Engineer: The target is a DUF2635 domain-containing protein from Enterobacterales, possibly one domain of it: MFVKPKDGLSVRDPVKGSPLPAEGAEVPNTIFWRRRLSDGDVSITEKPVTPLVATVKSTTEKNEGGTE

The starting minibinder has 93 residues: SLMDRRYEREMLNIMRKAIREQREEFEMTLENARRYAGSDPGFVKHLPDNIASMTLEYAIKHGASSALLRFIDRRFKSMSPERVFRMVERLLN

This is the structural model for those sequences.
């Protein structure tokens, strides 16, 4: 699942020790990450569309987030 | 209390097996807890939950009873980050 941290919050991966990037990252659907969702420390978001032309069609991505 | 001692022993056995399967993950989790103890105390505060999650994932995968799963979750919530750290450190030896 793809999650991003709540604005202004640093959420570290317990194994890697690195904070999640503000735009989010793919994380395993484990009890740890489900609890971070339940706590409100992270939220499920859509993975950013790559700028490469070859991937444009995959999910045109309702891009509603892009207009904000 | 006698049931709690039995559950405690079962929990520790599960943790030993989980550590054997995922040793590097447990080691890195402890190393990061130590590394960030001064600079990110909010991260260290979650150590019991981190270890509980890894232990519960293994226990669920291997068919642990609901009663045992509830015990594991409660047990980790009752322990300080320092106590959890030392427990896992000992099991890694």
């Amino acid at each position: 699942m793809f999650v991003k941290p709540k604005d202004g919050l640093s959420v570290r991966d317990p194994v890697k020790g690195s904070p999640l990037p503000a735009e989010g990252a793919e994380v395993p659907n484990t009890i740890f990450w489900r609890r971070r969702l339940s706590d409100g420390d992270v939220s499920i978001t859509e993975k950013p569309v790559t700028p490469l032309v070859a991937t444009v069609k995959s999910t045109t991505e309702k891009n509603e987030g892009g207009t904000e | 209390s006698l049931m709690d001692r039995r559950y405690e022993r079962e929990m520790l056995n599960i943790m030993r097996k989980a550590i054997r399967e995922q040793r590097e993950e447990f080691e890195m989790t402890l190393e990061n807890a130590r590394r960030y103890a001064g600079s990110d105390p909010g991260f260290v505060k979650h150590l019991p939950d981190n270890i509980a999650s890894m232990t519960l994932e293994y226990a669920i995968k291997h068919g642990a009873s609901s009663a045992l799963l509830r015990f594991i979750d409660r047990r980790f919530k009752s322990m300080s980050p320092e106590r959890v750290f030392r427990m896992v450190e000992r099991l890694l030896n």

What is the site like?

Analyst: Target loops present Arg12, Pro14, Val15 and Gly17, while a helical stretch offers hydrophobic Ile31 and Phe32 beside Arg35 and Arg36. All structures and outcomes here are computed, with no experiment behind them. The starting binder has no reliable docking position.

Engineer: Does binding get worse or better with binder Asn50 to Phe?

Analyst: Far better, the prediction says. The binder now docks, with this helix 3 ring against target Pro14, Val15 and Phe32, a greasy patch that probably suits it better than a polar amide. This becomes the working design.

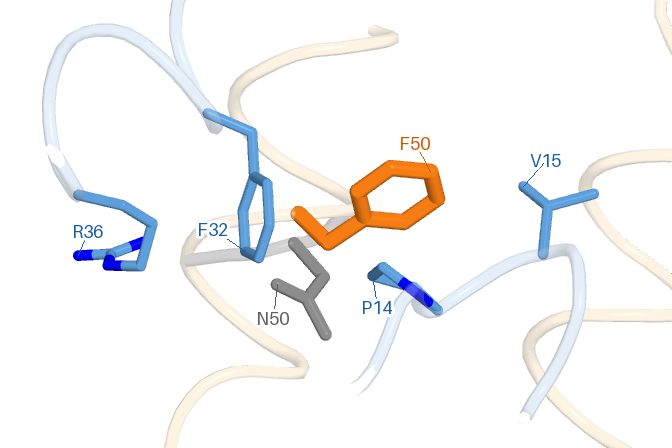
Asn50 to Phe near target Pro14, Val15 and Phe32, with the old side chain gray, the new orange and the target blue. Here and below, any dashes link polar atoms that lie close in one sampled model; only those that persist from model to model count as bonds in the text.

Engineer: Rate Thr29 to Val, Phe43 to Val and His46 to Gln.

Analyst: They hurt predicted binding badly. Val29 in helix 2 meets target Pro14 and Val15, but in helix 3, position 43 loses target Pro14 and position 46 trades target Arg36 for Phe32. Losing the rings may be the cost.

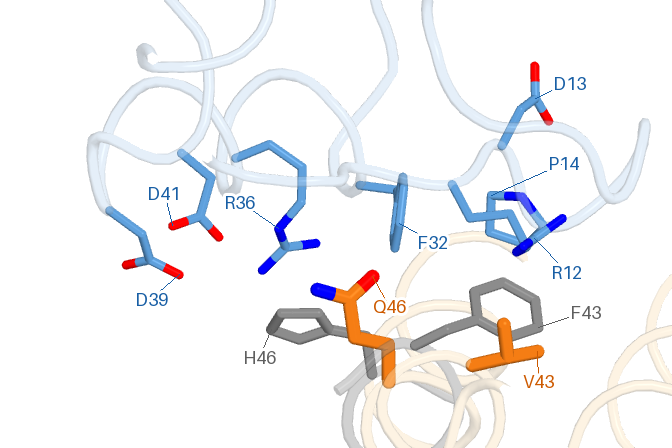
His46 to Gln and Phe43 to Val near target Arg12, Pro14, Phe32 and Arg36.

Engineer: Do Asn32 to Met, Tyr36 to Gln and Lys77 to Ala gain or lose affinity?

Analyst: They lose much predicted affinity, and docking becomes uncertain. In helix 2, Asn32 hydrogen-bonds to the target backbone at Pro14 and Val15, and Tyr36 at Gly17. Losing those bonds plausibly outweighs removing helix 4's Lys77 from beside like-charged target Arg35.

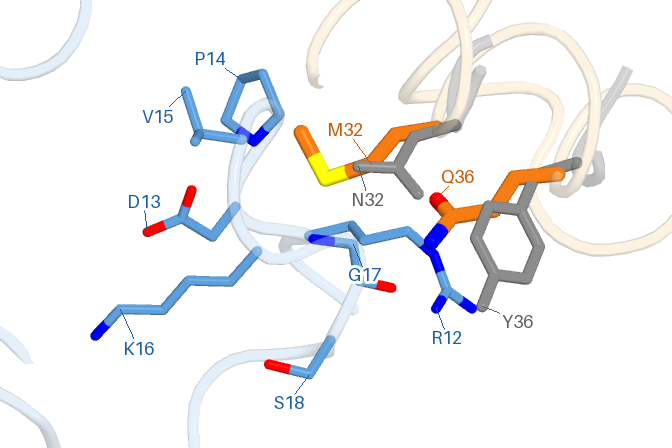
Asn32 to Met and Tyr36 to Gln, overlaid on the earlier pose near target Pro14, Val15 and Gly17.

Engineer: After Phe43 to Trp, Asp49 to Tyr and Glu57 to Arg, does it bind more or less avidly?

Analyst: Far less avidly in the model, with no settled placement. These helix 3 replacements remove Asp49's salt bridges to target Arg35 and Arg36 and alter the partners of target Pro14 and Ile31. Any could be responsible.

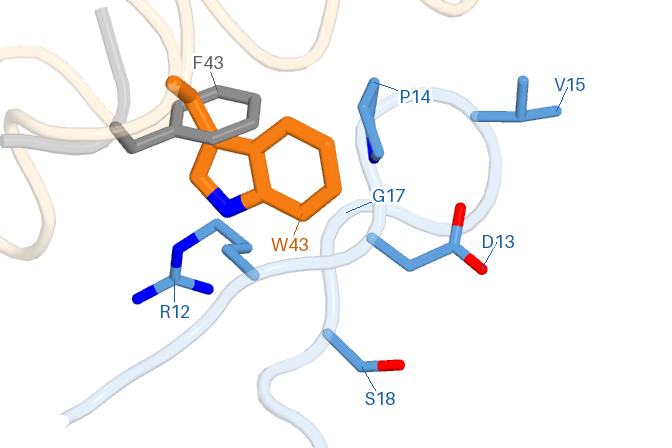
Phe43 to Trp, overlaid on the earlier pose near target Arg12 and Pro14.

Engineer: I need something at least as good as the working design. Do Tyr36 to Asn, Asp49 to Leu and Leu56 to Gln clear that bar?

Analyst: No, predicted binding falls far short, without a dependable pose. Leucine cannot keep Asp49's salt bridges, asparagine lacks tyrosine's reach, and helix 3 loses a hydrophobic partner for target Ile31.

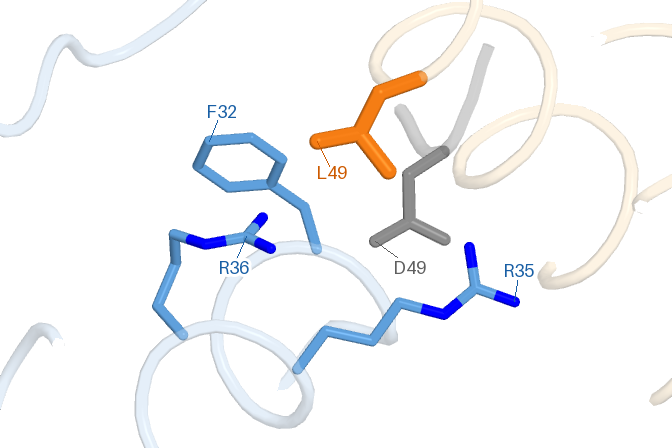
Asp49 to Leu near target Phe32, Arg35 and Arg36.

Engineer: Is binding worse or better with Thr29 to Val, His46 to Glu and Ile60 to Leu?

Analyst: Far worse, as modelled. Position 46 leaves target Arg36, and position 60 in helix 3 stops grazing target Ile31. Phe50, Ser53 and Leu56 also lose contacts, suggesting that the helix loosens.

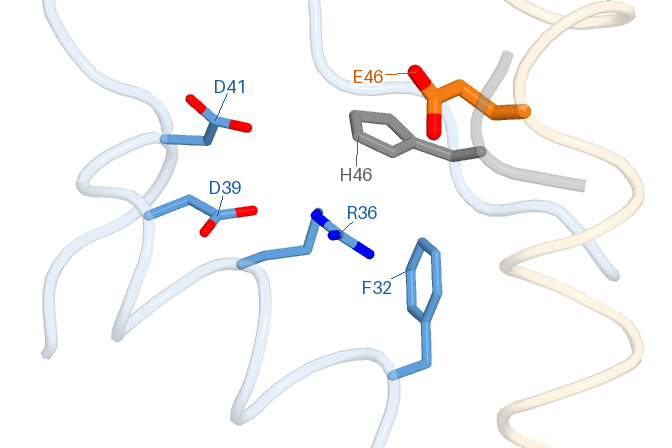
His46 to Glu near target Arg36, Asp39 and Asp41.

Engineer: Does Thr29 to Val alone help or hurt?

Analyst: It is predicted to be neutral. Swapping hydroxyl for methyl brings closer contact with target Pro14 and Val15, while binder Glu25 loses the latter. So valine alone does not explain the earlier losses.

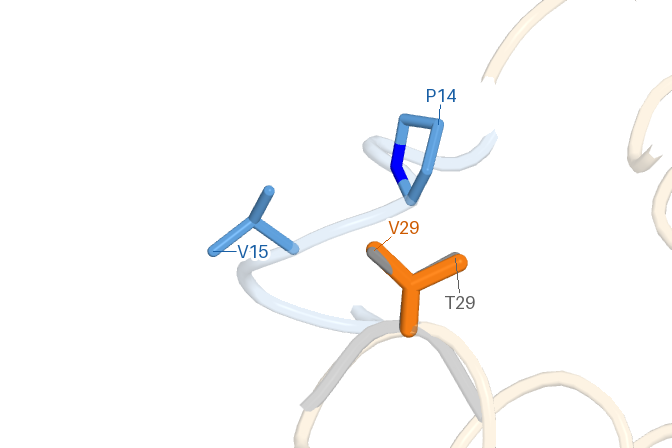
Thr29 to Val near target Pro14 and Val15.

Engineer: Tell me whether Phe43 to Trp, Phe50 to Ile and Ser53 to Ala gain or lose affinity.

Analyst: Computed affinity drops sharply. Trp43 adds a hydrogen bond to target Arg12's backbone, but Ile50 misses target Val15, and Ala53 in helix 3 lacks the hydroxyl that bonds to target Phe32's backbone. Their effects cannot be separated.

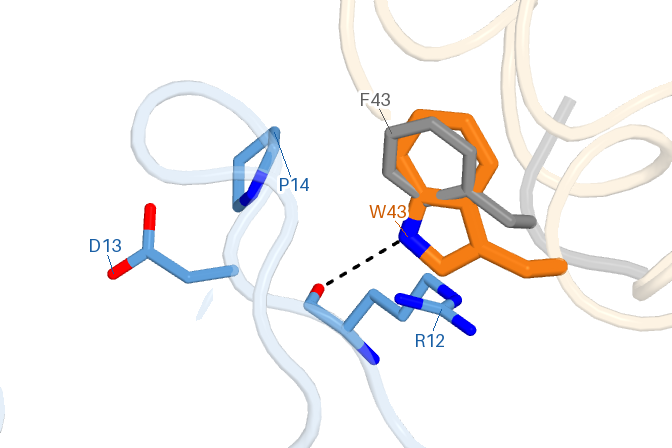
Phe43 to Trp near target Arg12, Asp13 and Pro14.

Engineer: After Glu25 to Ala, is binding more or less avid?

Analyst: Apparently neither; predicted binding is about unchanged. The shortened helix 2 side chain only brushes target Val15, so glutamate's fuller contact seems dispensable.

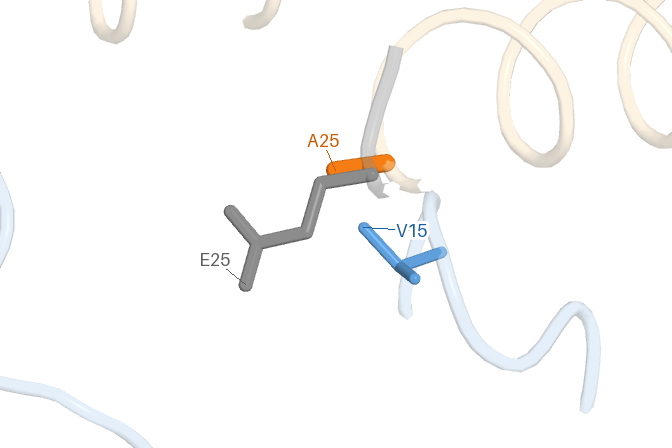
Glu25 to Ala near target Val15.

Engineer: Does Asp73 to Tyr at least match the working design?

Analyst: No, it falls short in the prediction. Tyrosine in helix 4 rests against target Arg35 but gives up the salt bridge, suggesting that charge serves better here than bulk.

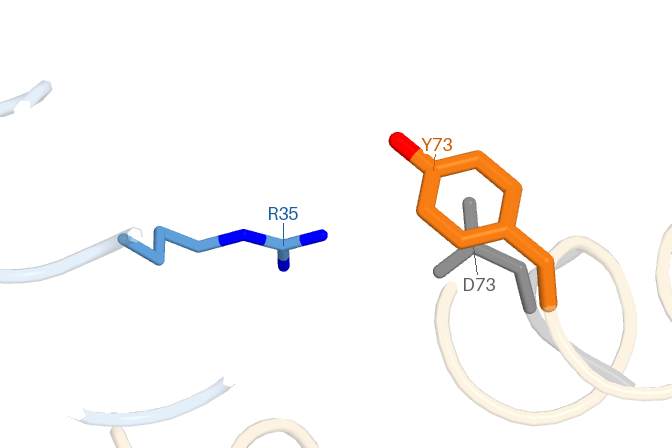
Asp73 to Tyr near target Arg35.

Engineer: Is Gly42 to Arg worse or better?

Analyst: Most likely neither, as computed. Glycine in helix 3 has no lasting contact, while arginine reaches target Leu9 and bonds to target Ser10's backbone, without evident benefit. The working design still carries only Phe50 as a replacement.

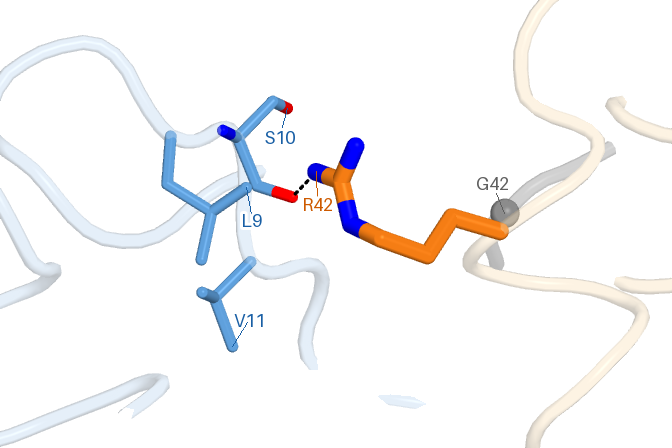
Gly42 to Arg near target Leu9 and Ser10.

Engineer: Rate Asn32 to Ser, Phe50 to Leu and Glu57 to Asp.

Analyst: They hurt greatly, leaving no trustworthy predicted pose. All three side chains shrink, perhaps putting the target backbone beyond hydrogen-bonding reach of positions 32 and 57 and covering less of the hydrophobic patch.

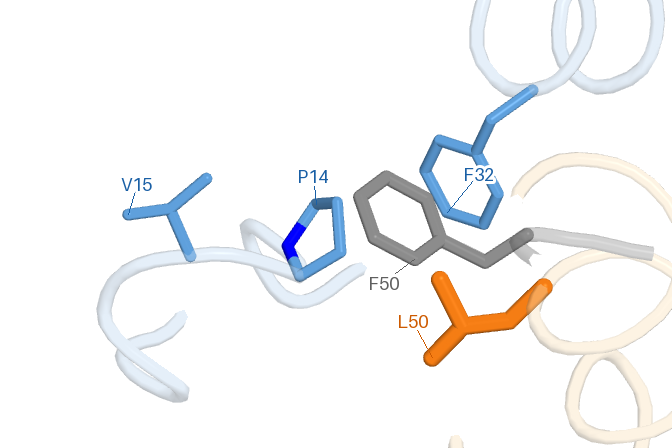
Phe50 to Leu near target Pro14, Val15 and Phe32.

Engineer: Do Thr29 to Val, Gly42 to Arg and Phe50 to Met gain or lose affinity?

Analyst: They gain predicted affinity, and all three enter the working design. Val29 lies against target Pro14 and Val15, Arg42 forms a salt bridge with target Asp41, and flexible Met50 keeps target Pro14 and Phe32 while releasing Val15. The first two are neutral singly, so the gain may come from methionine or from the combination.

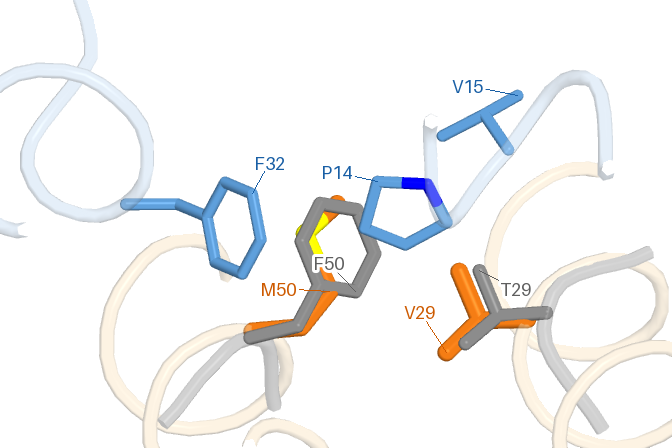
Phe50 to Met and Thr29 to Val near target Pro14, Val15 and Phe32.

Engineer: After Tyr36 to Trp, Asp40 to Gln and Lys77 to Glu, does it bind more or less avidly?

Analyst: Much less avidly, by prediction. Loop residue 40 loses its salt bridge to target Arg12, Trp36 lacks the bond to target Gly17, and Glu77 finds no partner. The lost charge pair is a suspect, though this step does not isolate it.

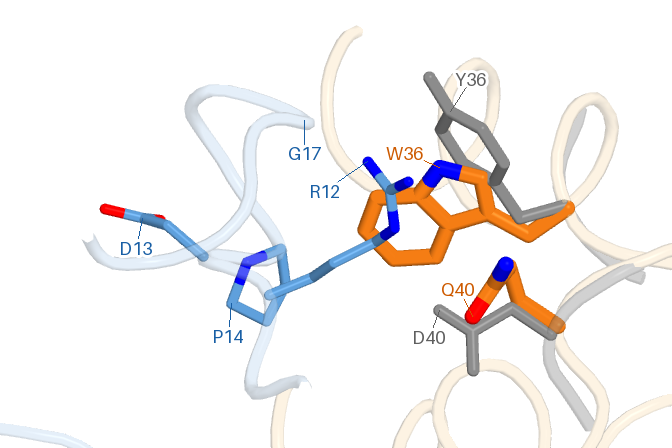
Tyr36 to Trp and Asp40 to Gln near target Arg12, Pro14 and Gly17.

Engineer: Do Arg42 to Glu, Ala52 to Leu and Lys77 to Glu meet the working design's standard?

Analyst: Yes, they roughly match its predicted binding, but are not kept. Position 42 releases target Leu9 and Asp41, Leu52 in helix 3 grazes target Arg35, and Lys77's repulsion disappears. These effects may be small or may cancel.

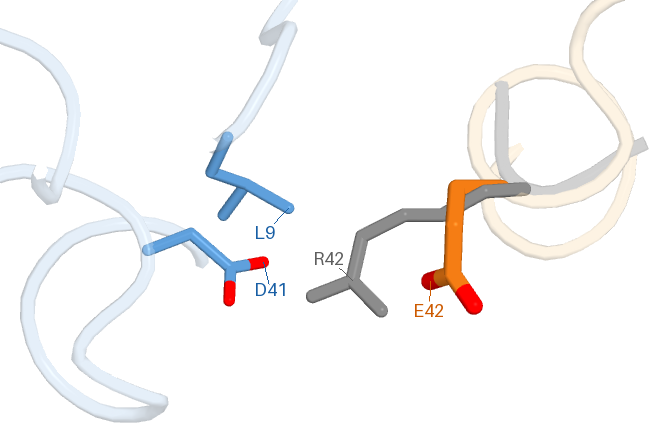
Arg42 to Glu near target Leu9 and Asp41.

Engineer: Is binding worse or better with Tyr36 to Trp, Ala52 to Glu and Asp73 to Glu?

Analyst: Neither is expected, so the working design stands. Trp36 keeps target Arg12 but loses Gly17. The salt bridge to target Arg35 passes from binder position 73 to 52, which may compensate.

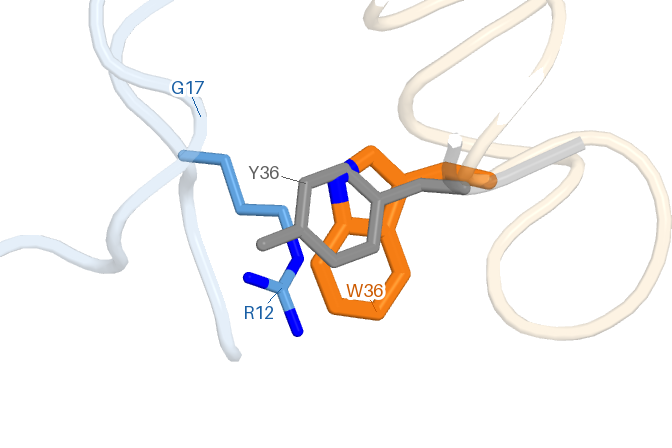
Tyr36 to Trp near target Arg12 and Gly17.

Engineer: Rate Met28 to Lys, Val29 to Thr and Met50 to Asp.

Analyst: They hurt severely in the model, and no convincing pose remains. Met28 in helix 2, Val29 and Met50 together cover target Pro14, Val15 and Phe32. Burying charged or polar groups there is probably costly.

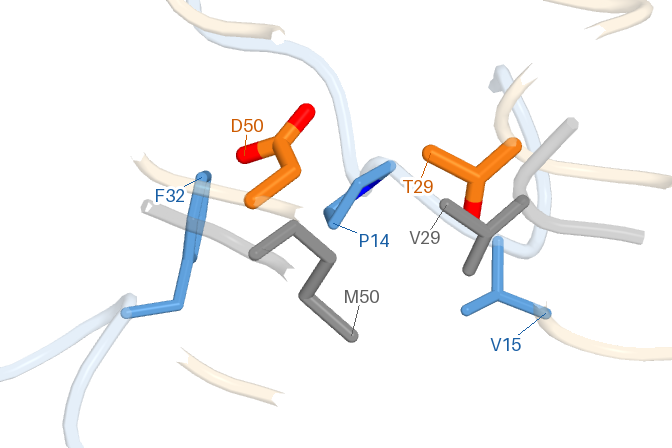
Met50 to Asp and Val29 to Thr near target Pro14, Val15 and Phe32.

Engineer: Do Asp40 to Glu, Ala67 to Ser and Glu82 to Arg gain or lose affinity?

Analyst: They gain computed affinity and are all kept. Glu40 preserves the salt bridge to target Arg12, while positions 67 and 82, in helices 4 and 5, have no steady contact before or after. Glu57 picks up target Thr30, but Met28 loses target Val15 and Tyr36 loses target Gly17. The contacts do not clearly explain the gain.

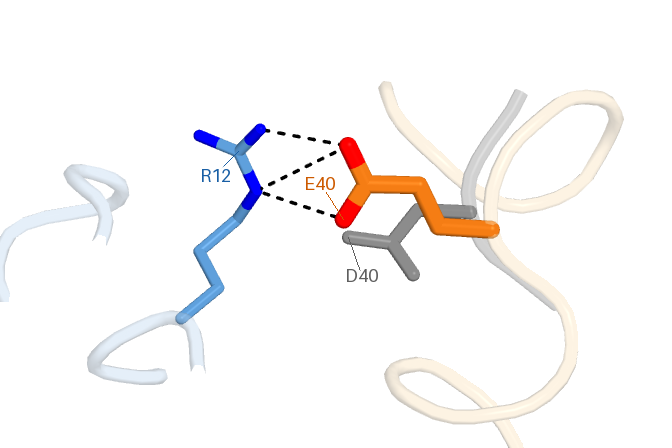
Asp40 to Glu near target Arg12.

Engineer: After Glu40 to Trp, Ser53 to Phe and Leu56 to Val, is binding more or less avid?

Analyst: Far less avid, as predicted, with docking unresolved. Tryptophan cannot form the salt bridge to target Arg12, phenylalanine removes serine's hydrogen bond and may crowd the target helix, and valine has less reach toward target Ile31.

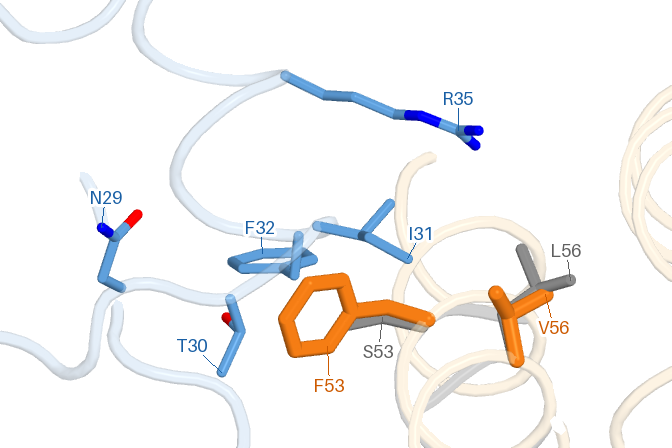
Ser53 to Phe and Leu56 to Val, overlaid on the earlier pose near target Ile31 and Phe32.

Engineer: Which design comes out best?

Analyst: The one carrying Val29, Glu40, Arg42, Met50, Ser67 and Arg82. Its interface is confidently modelled and its predicted binding far exceeds the start's: SLMDRRYEREMLNIMRKAIREQREEFEMVLENARRYAGSEPRFVKHLPDMIASMTLEYAIKHGASSSLLRFIDRRFKSMSPRRVFRMVERLLN

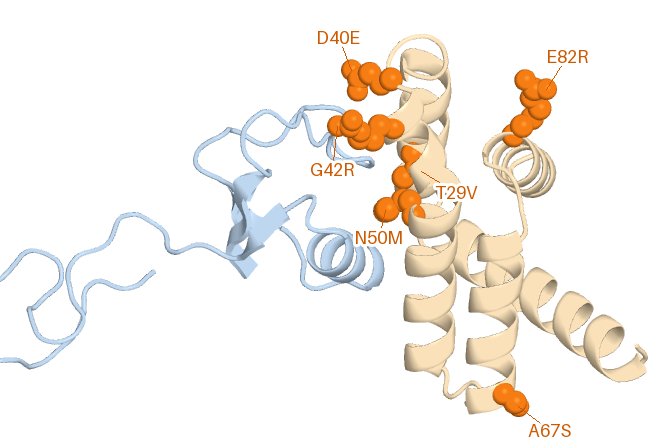
The final complex, with the target pale blue, the binder pale orange and side chains that differ from the start as orange spheres.

Engineer: What does this target want from a binder?

Analyst: The predictions favor a large hydrophobic residue, Met or Phe, at binder position 50 against target Pro14 and Phe32. Around it, Val29 covers target Val15, Phe43 meets target Arg12 and Pro14, His46 meets target Phe32 and Arg36, and Leu56 covers target Ile31. Asn32, Ser53 and Glu57 hydrogen-bond to the target backbone, and Tyr36 to target Arg12.

They also favor acids facing the target's arginines: binder position 40 for Arg12, 49 for Arg35 and Arg36, and 73 for Arg35. They disfavor neutralizing those acids, putting charge on the hydrophobic patch, or shortening the side chains that bond to the target backbone. Most of that evidence comes from combined replacements, so it is firmest for positions 50 and 73, where single replacements shift the outcome.